Designing a minibinder for an Enterococcus silesiacus MerR-type protein

The target is an HTH merR-type domain-containing protein from Enterococcus silesiacus.

Target sequence: MVEGQAKIEIKKEKKMSYSLDEVSRLTKLTKSSIRYYDTHNIITIKRSDKGYREFSEDDLVVLHYIAFMKKSKFTLKEIAIIVKALYRDDYEDSTMAIQRQLQLKLIDLKAQFISLQKNILLIETIQPSINKVRTPKDEREILDRISELMSD

Starting binder: MSVSISLESVERFFEKIERLIAGMVLGMLAYKAMRRSGLSPETKRKIRAALIKVPQALLDELDELTGDEDDDEDEEEEEEEEDDDDDDDD

Co-folded model of the target and the binder:
């Protein structure tokens, strides 16, 4: 009875729906990724009467943001939290959840950069010494320097 | 291979990343506000068409910043169901 009769009346406008293949082309996400987001309830996609996925224009907007997050190396768990917050109606809590996840990601990226800096400095420090190692004292110097860099 | 990285170029890289993330936040919040508004469906459709350009532009800028990398190898690694239809997805 409520099975869509109200939805039919609301969707009297010209319907714009997209197939999985079209959405994959438009977002540059693979079909497998898009299916994964649906089967793991990261997004919720309607099915047609024949069982095919029908993507709305709203779904397409969200999938473009997912494509950006995936390209930015957000994990699937981070993407799920952000997308879930986007769909919620409690605007203040969900807005804060989105901002928090993005802030945490920025902190994580900065921490990865600091770690990379330390690795580059380590390589720069030992590279000239590798060809000059002649004694156990030389080896100990390199190990001491590595230990000093790693403790930061 | 270059082992020297200038501090200035690193600062510019993080400034660009911060702007891209801020753009994503603003675009997502604008999309959420549009969904909650009482605007007509026709007006919302026009706004959605404009808003989808935000993540597209963000993706283009990210590709320029990081180089084109693929994202295929990813976690959900597939399942690949070629005919996506009947699969009801169980």
């Amino acid at each position: 009875m409520v099975e869509g009769q109200a939805k039919i009346e609301i969707k009297k406008e010209k319907k714009m729906s997209y197939s999985l293949d079209e959405v994959s082309r438009l977002t540059k996400l693979t079909k497998s990724s898009i299916r994964y987001y649906d089967t793991h309830n990261i997004i919720t996609i309607k099915r047609s009467d024949k069982g095919y996925r029908e993507f709305s224009e709203d779904d397409l907007v969200v999938l473009h943001y997912i494509a950006f997050m995936k390209k930015s190396k957000f994990t699937l768990k981070e993407i799920a939290i952000i997308v879930k917050a986007l769909y919620r109606d409690d605007y203040e809590d969900s807005t804060m959840a989105i901002q928090r996840q993005l802030q945490l990601k920025l902190i994580d990226l900065k921490a990865q950069f600091i770690s990379l800096q330390k690795n580059i400095l380590l390589i720069e420090t030992i590279q000239p010494s590798i060809n000059k190692v002649r004694t156990p004292k030389d080896e100990r110097e390199i190990l001491d320097r590595i230990s000093e860099l790693m403790s930061d | 291979m270059s082992v020297s990285i200038s501090l200035e170029s690193v600062e510019r890289f993080f400034e660009k990343i911060e702007r891209l993330i801020a753009g994503m936040v603003l675009g997502m919040l604008a999309y959420k506000a549009m969904r909650r508004s009482g605007l007509s469906p026709e007006t919302k459709r026009k706004i959605r068409a404009a808003l989808i350009k935000v993540p597209q532009a963000l993706l283009d800028e990210l590709d320029e910043l990081t180089g084109d990398e693929d994202d295929d190898e990813d976690e959900e690694e597939e399942e690949e169901e070629e005919d996506d239809d009947d699969d009801d997805d169980d």

All structures and binding outcomes here come from computer predictions, and none has been measured.

Round 1 combines Y31V and L62W. The binder's Y31 hydrogen-bonds to target D58 and lies against V61, V62 and L86, while its L62 touches target F68, K71 and S72. The calculation finds the pair about neutral, and the starting design stays. The binder shifts, leaving V31 against only target Y65 and W62 against K71 and S72. New contacts from binder L51 and V54 to Y65 may offset the losses.

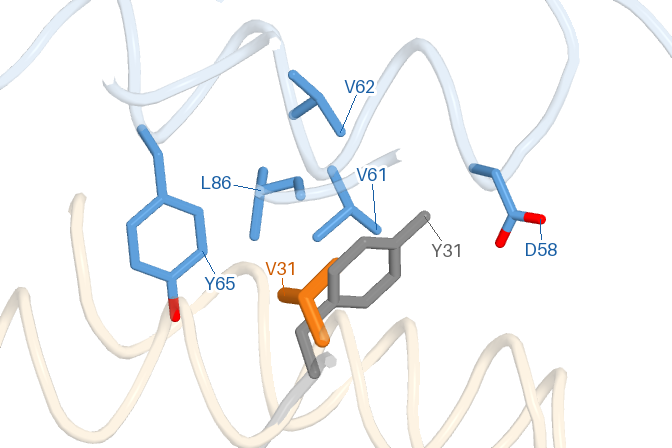
Y31V, with the old side chain in gray, the new one in orange and target D58, V61, V62, Y65 and L86 in blue. The close-ups each come from a single predicted structure, whose polar contacts are dashed; the discussion ignores those that don't recur across predictions.

Round 2 makes G27S in the binder's first helix, where the glycine's backbone hydrogen-bonds to target Y65. The mutant outperforms the start in silico and becomes the best design so far. Serine keeps that bond and adds its own, while nearby binder M28 gains target M69 and I98. A small polar side chain seems to suit the tyrosine, and replacing glycine may also steady the helix.

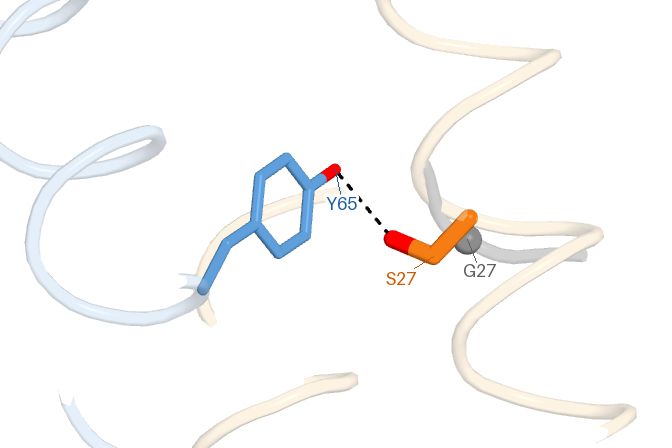
G27S beside target Y65.

Round 3 tries S27N with R48P. S27 bonds to target Y65, and R48, in the binder's second helix, touches target E57 and V61 and forms a salt bridge with D58. The pair is predicted to be severely damaging and is dropped. Asparagine preserves the contacts with Y65, but proline loses the salt bridge and V61. Proline also disrupts helices, making it the likelier culprit, though the two are not tested separately.

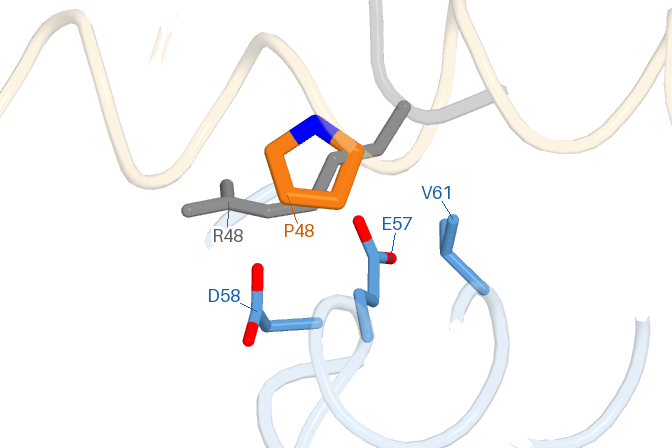
R48P with target E57, D58 and V61.

Round 4 pairs Y31M with R45I. Binder Y31 now rests against target D58, V61, V62, Y65 and L86, and binder R45 against target M16 and E57. This design underperforms by a wide margin in silico. Methionine keeps most of the ring's neighbors but misses L86, and isoleucine touches only target E13. Poorer filling at 31 or the loss of a positive charge near E57 could each contribute.

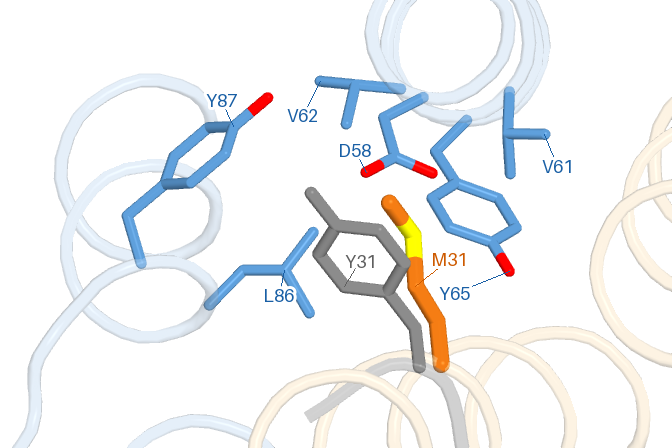
Y31M among target D58, V61, V62, Y65, L86 and Y87.

Round 5 brings R48T and D88L. Binder R48 holds its salt bridge to target D58, whereas D88, in the binder's acidic tail, has no lasting partner. The calculation disfavors the pair. Threonine hydrogen-bonds to D58 but no longer reaches V61, and L88 stays unengaged. A short, neutral side chain is probably a poor substitute for arginine on this acidic patch.

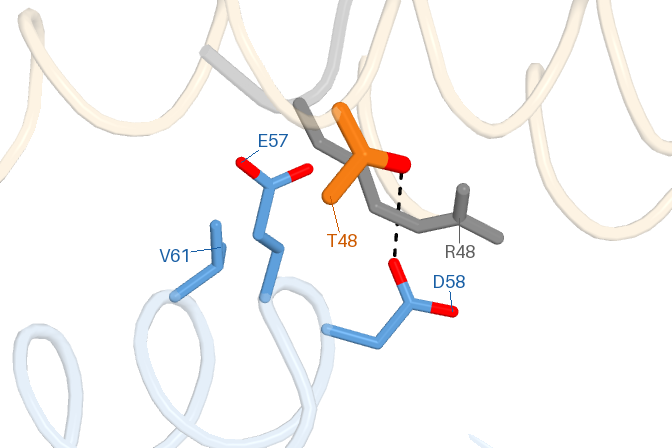
R48T with target E57, D58 and V61.

In round 6, L59F enlarges a second-helix residue that meets target A67, F68 and K71. It is predicted to be tolerated without a gain, so leucine stays. The binder moves, and the ring keeps A67 and K71 while trading F68 for target K28, apparently an even exchange.

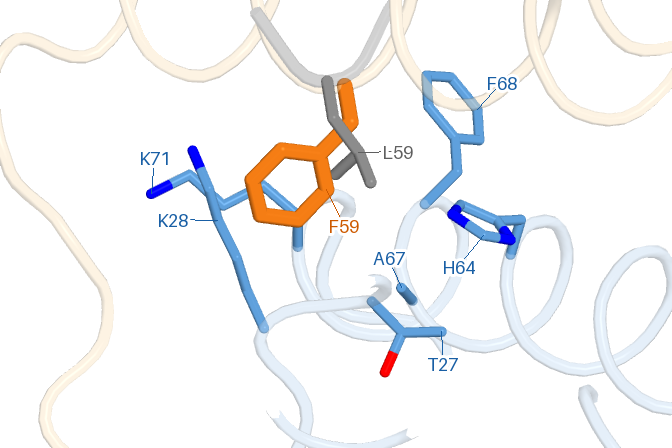
L59F near target T27, K28, H64, A67, F68 and K71.

Round 7 tests D85Q, at a tail position with no consistent target contact. The prediction is essentially unchanged, and the mutation is not kept. Glutamine only grazes target R53, which fits a position that contributes little here.

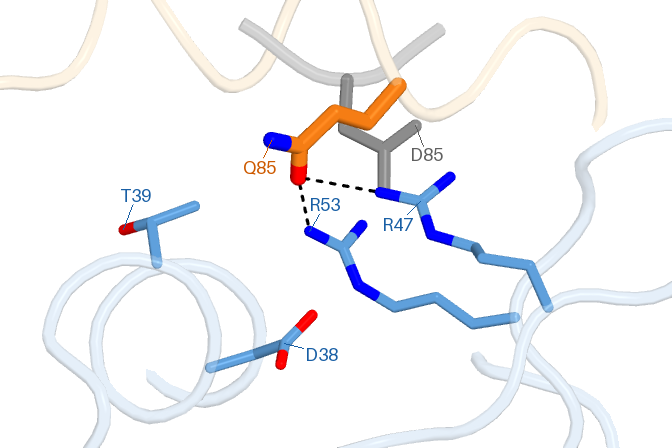
D85Q, with the old binder laid onto the new pose, near target D38, T39, R47 and R53.

Round 8 combines I5V and F14D. Binder I5 brushes target Q117, and F14, in the first helix, lies against target K110 and F113. In silico, the result is level with the best design so far, which stands. After a shift, V5 meets Q117 and L121, D14 keeps only K110, and binder I17 picks up L109 and K110. These gains, and an acid placed beside a lysine, may make up for the missing ring.

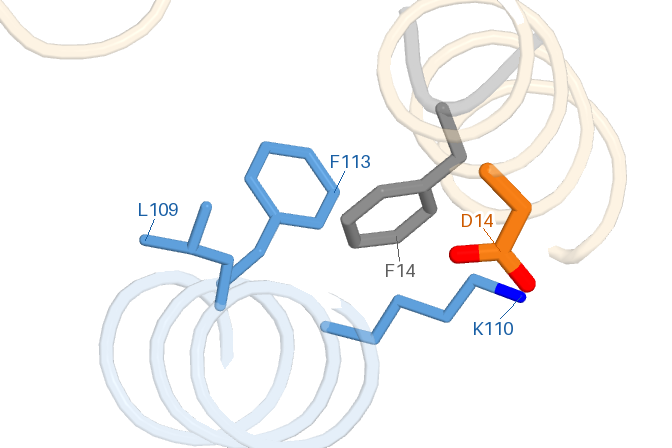
F14D with target L109, K110 and F113.

Round 9 makes R35Q and Q56T. The binder's R35 hydrogen-bonds to the backbone of target L86 and Y87 and leans on Y87, while its Q56 lies against and bonds to target H64. The pair underperforms in silico. Q35 loses those backbone bonds and merely skims target D58, and T56 keeps its bond to H64 with less surface contact. Both side chains are shorter, so lost reach at either could explain the drop.

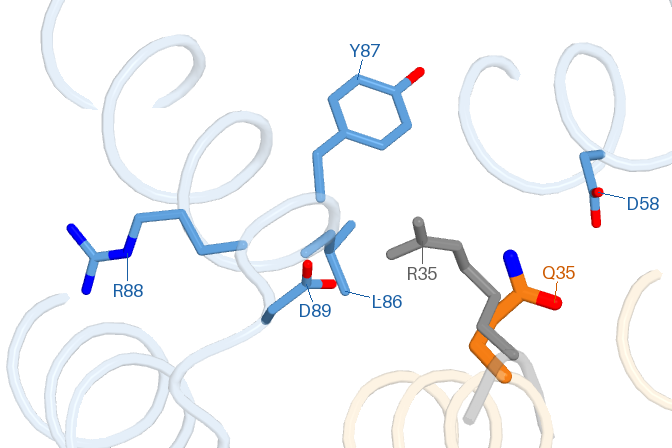
R35Q near target D58, L86, Y87, R88 and D89.

Round 10 changes only Y31E, replacing the binder ring that sits among target D58, V61, V62, Y65 and L86. The calculation strongly disfavors it. No reliable bound arrangement emerges, so there are no new contacts to read. Glutamate would put a negative charge in a mostly hydrophobic pocket beside D58, a plausible reason for the loss.

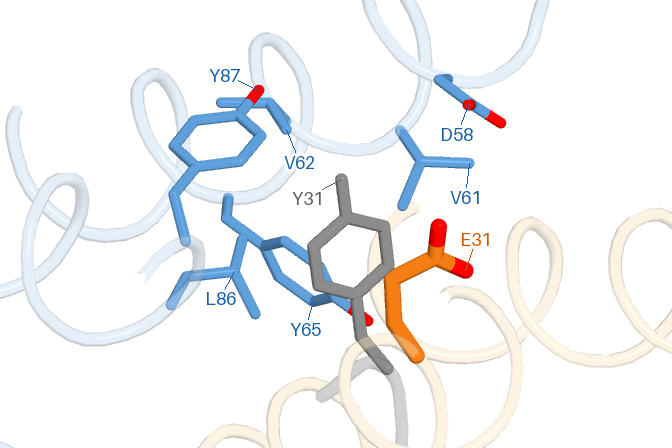
Y31E with target D58, V61, V62, Y65, L86 and Y87.

Round 11 introduces S2Y and S9V near the binder's N-terminus, where neither serine has a stable target contact. The pair is predicted to be advantageous and joins G27S in the best design so far. Y2 remains unengaged, but V9 meets target F113, and as the binder shifts, its F14 gains target I114 and its I17 gains L109. Broader hydrophobic contact along this target helix probably helps, although neither mutation can take the credit alone.

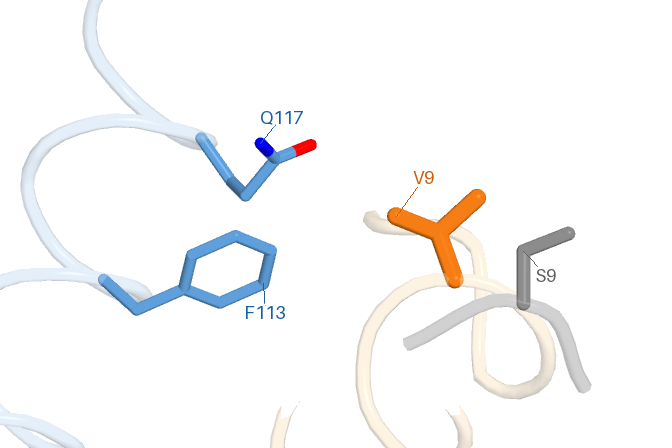
S9V beside target F113 and Q117.

Round 12 tries I52S in the second helix, where isoleucine nestles against target L60, V61 and H64. The predicted damage is large. Serine makes only a glancing contact with V61, and binder R48 loses V61 too. This patch seems to need a hydrophobic side chain big enough to cover it.

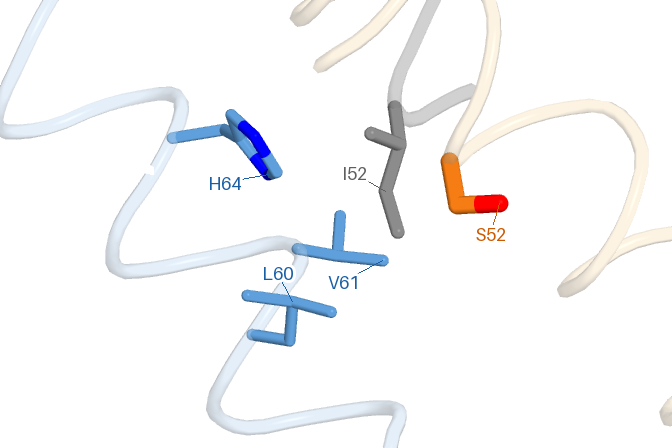
I52S with target L60, V61 and H64.

Round 13 pairs I5P with M24R. Binder I5 now touches target Q117 and K118, and binder M24 lies against target Y65 and F68. The design falls far behind in silico, and the model cannot place it on the target with confidence. Burying arginine's charge in this aromatic patch is a likely problem, but proline's part remains unknown.

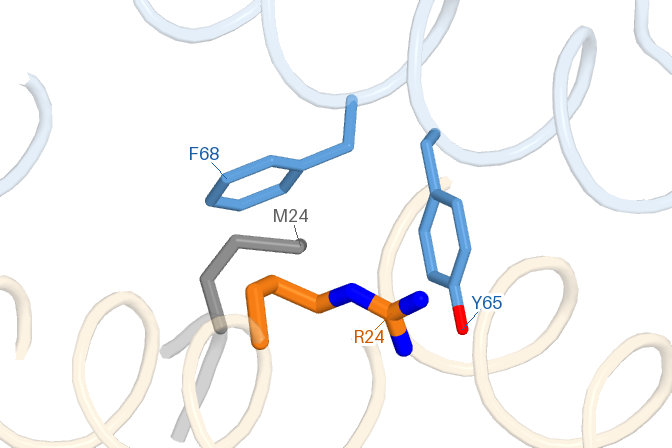
M24R with target Y65 and F68.

Round 14 makes R45E and E81Q. Binder R45 touches target M16 and E57, while E81 in the tail has no regular partner. The pair is disfavored by the calculation. Q81 stays free, E45 brings a negative charge close to E57, and binder Y31 loses its contact with target D58. Repulsion is a reasonable explanation, and together with round 4 it suggests that a positive charge suits position 45.

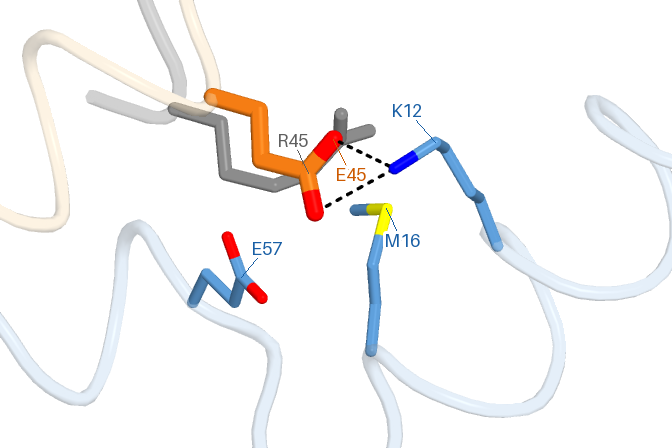
R45E near target K12, M16 and E57.

Round 15 combines Y31F and D85Q. In the best design so far, Y31 fills its pocket and hydrogen-bonds to target D58, and binder D85 now has a salt bridge to target R53. The new design outperforms it in silico, and both mutations are kept. F31 retains the pocket contacts without the hydrogen bond, and Q85 loses its partner. Binder R35 moves against target D58, while binder D84 pairs with the target's own R35. The ring thus seems to matter more than its hydroxyl. D85Q was neutral alone, which points toward Y31F, but that test used an earlier design.

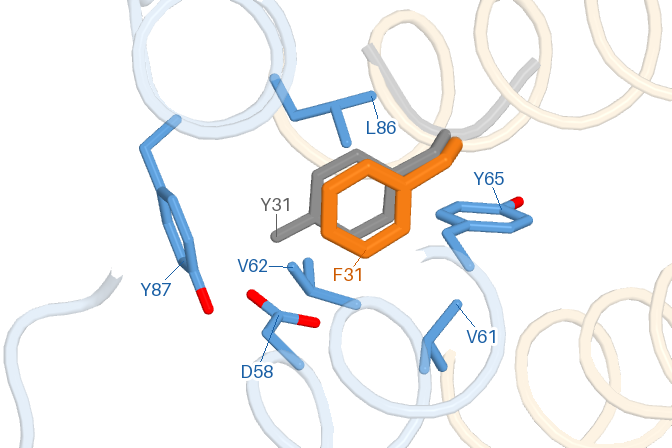
Y31F among target D58, V61, V62, Y65, L86 and Y87.

The best design overall carries S2Y, S9V, G27S, Y31F and D85Q. It far outperforms the start in silico, with a confidently predicted interface.

Final binder: MYVSISLEVVERFFEKIERLIAGMVLSMLAFKAMRRSGLSPETKRKIRAALIKVPQALLDELDELTGDEDDDEDEEEEEEEEDDQDDDDD

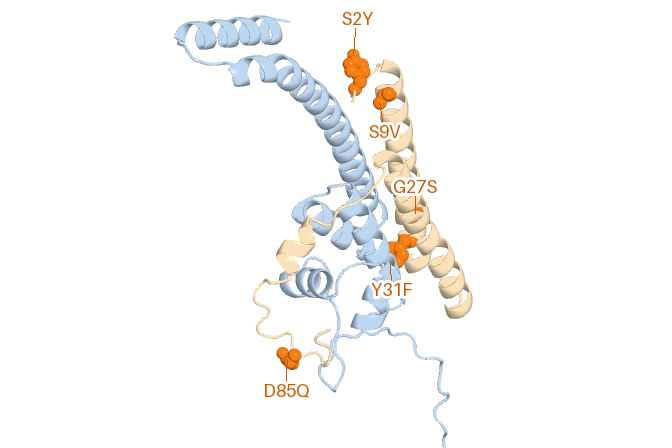
The final complex, with the target in pale blue, the binder in pale orange and side chains that differ from the start as orange spheres.

The predictions favor a hydrophobic core around target V61, V62, Y65, F68 and L86, covered by binder M24, M28 and F31, with a small serine at 27 bonding to Y65. Phenylalanine is the preferred choice at 31, though valine was tolerated alongside L62W in a shifted pose. Binder position 52 calls for a substantial hydrophobic side chain against target L60, V61 and H64. Nonpolar residues along the binder's first helix, including V10, I17 and I21, cover the target from L102 to I114, with some latitude at binder position 14.

Around that core, the calculations favor arginines at binder positions 35, 45 and 48, facing acidic target E57 and D58 and the backbone near Y87, although each was changed only as part of a pair. Position 59 tolerates a larger ring, and the acidic tail seems less critical. The changes to avoid, by these predictions, are a negative charge at 31 or a small polar residue at 52 and, less certainly, a charge at 24, an acid at 45, or shorter side chains at 35 and 48, especially proline at 48.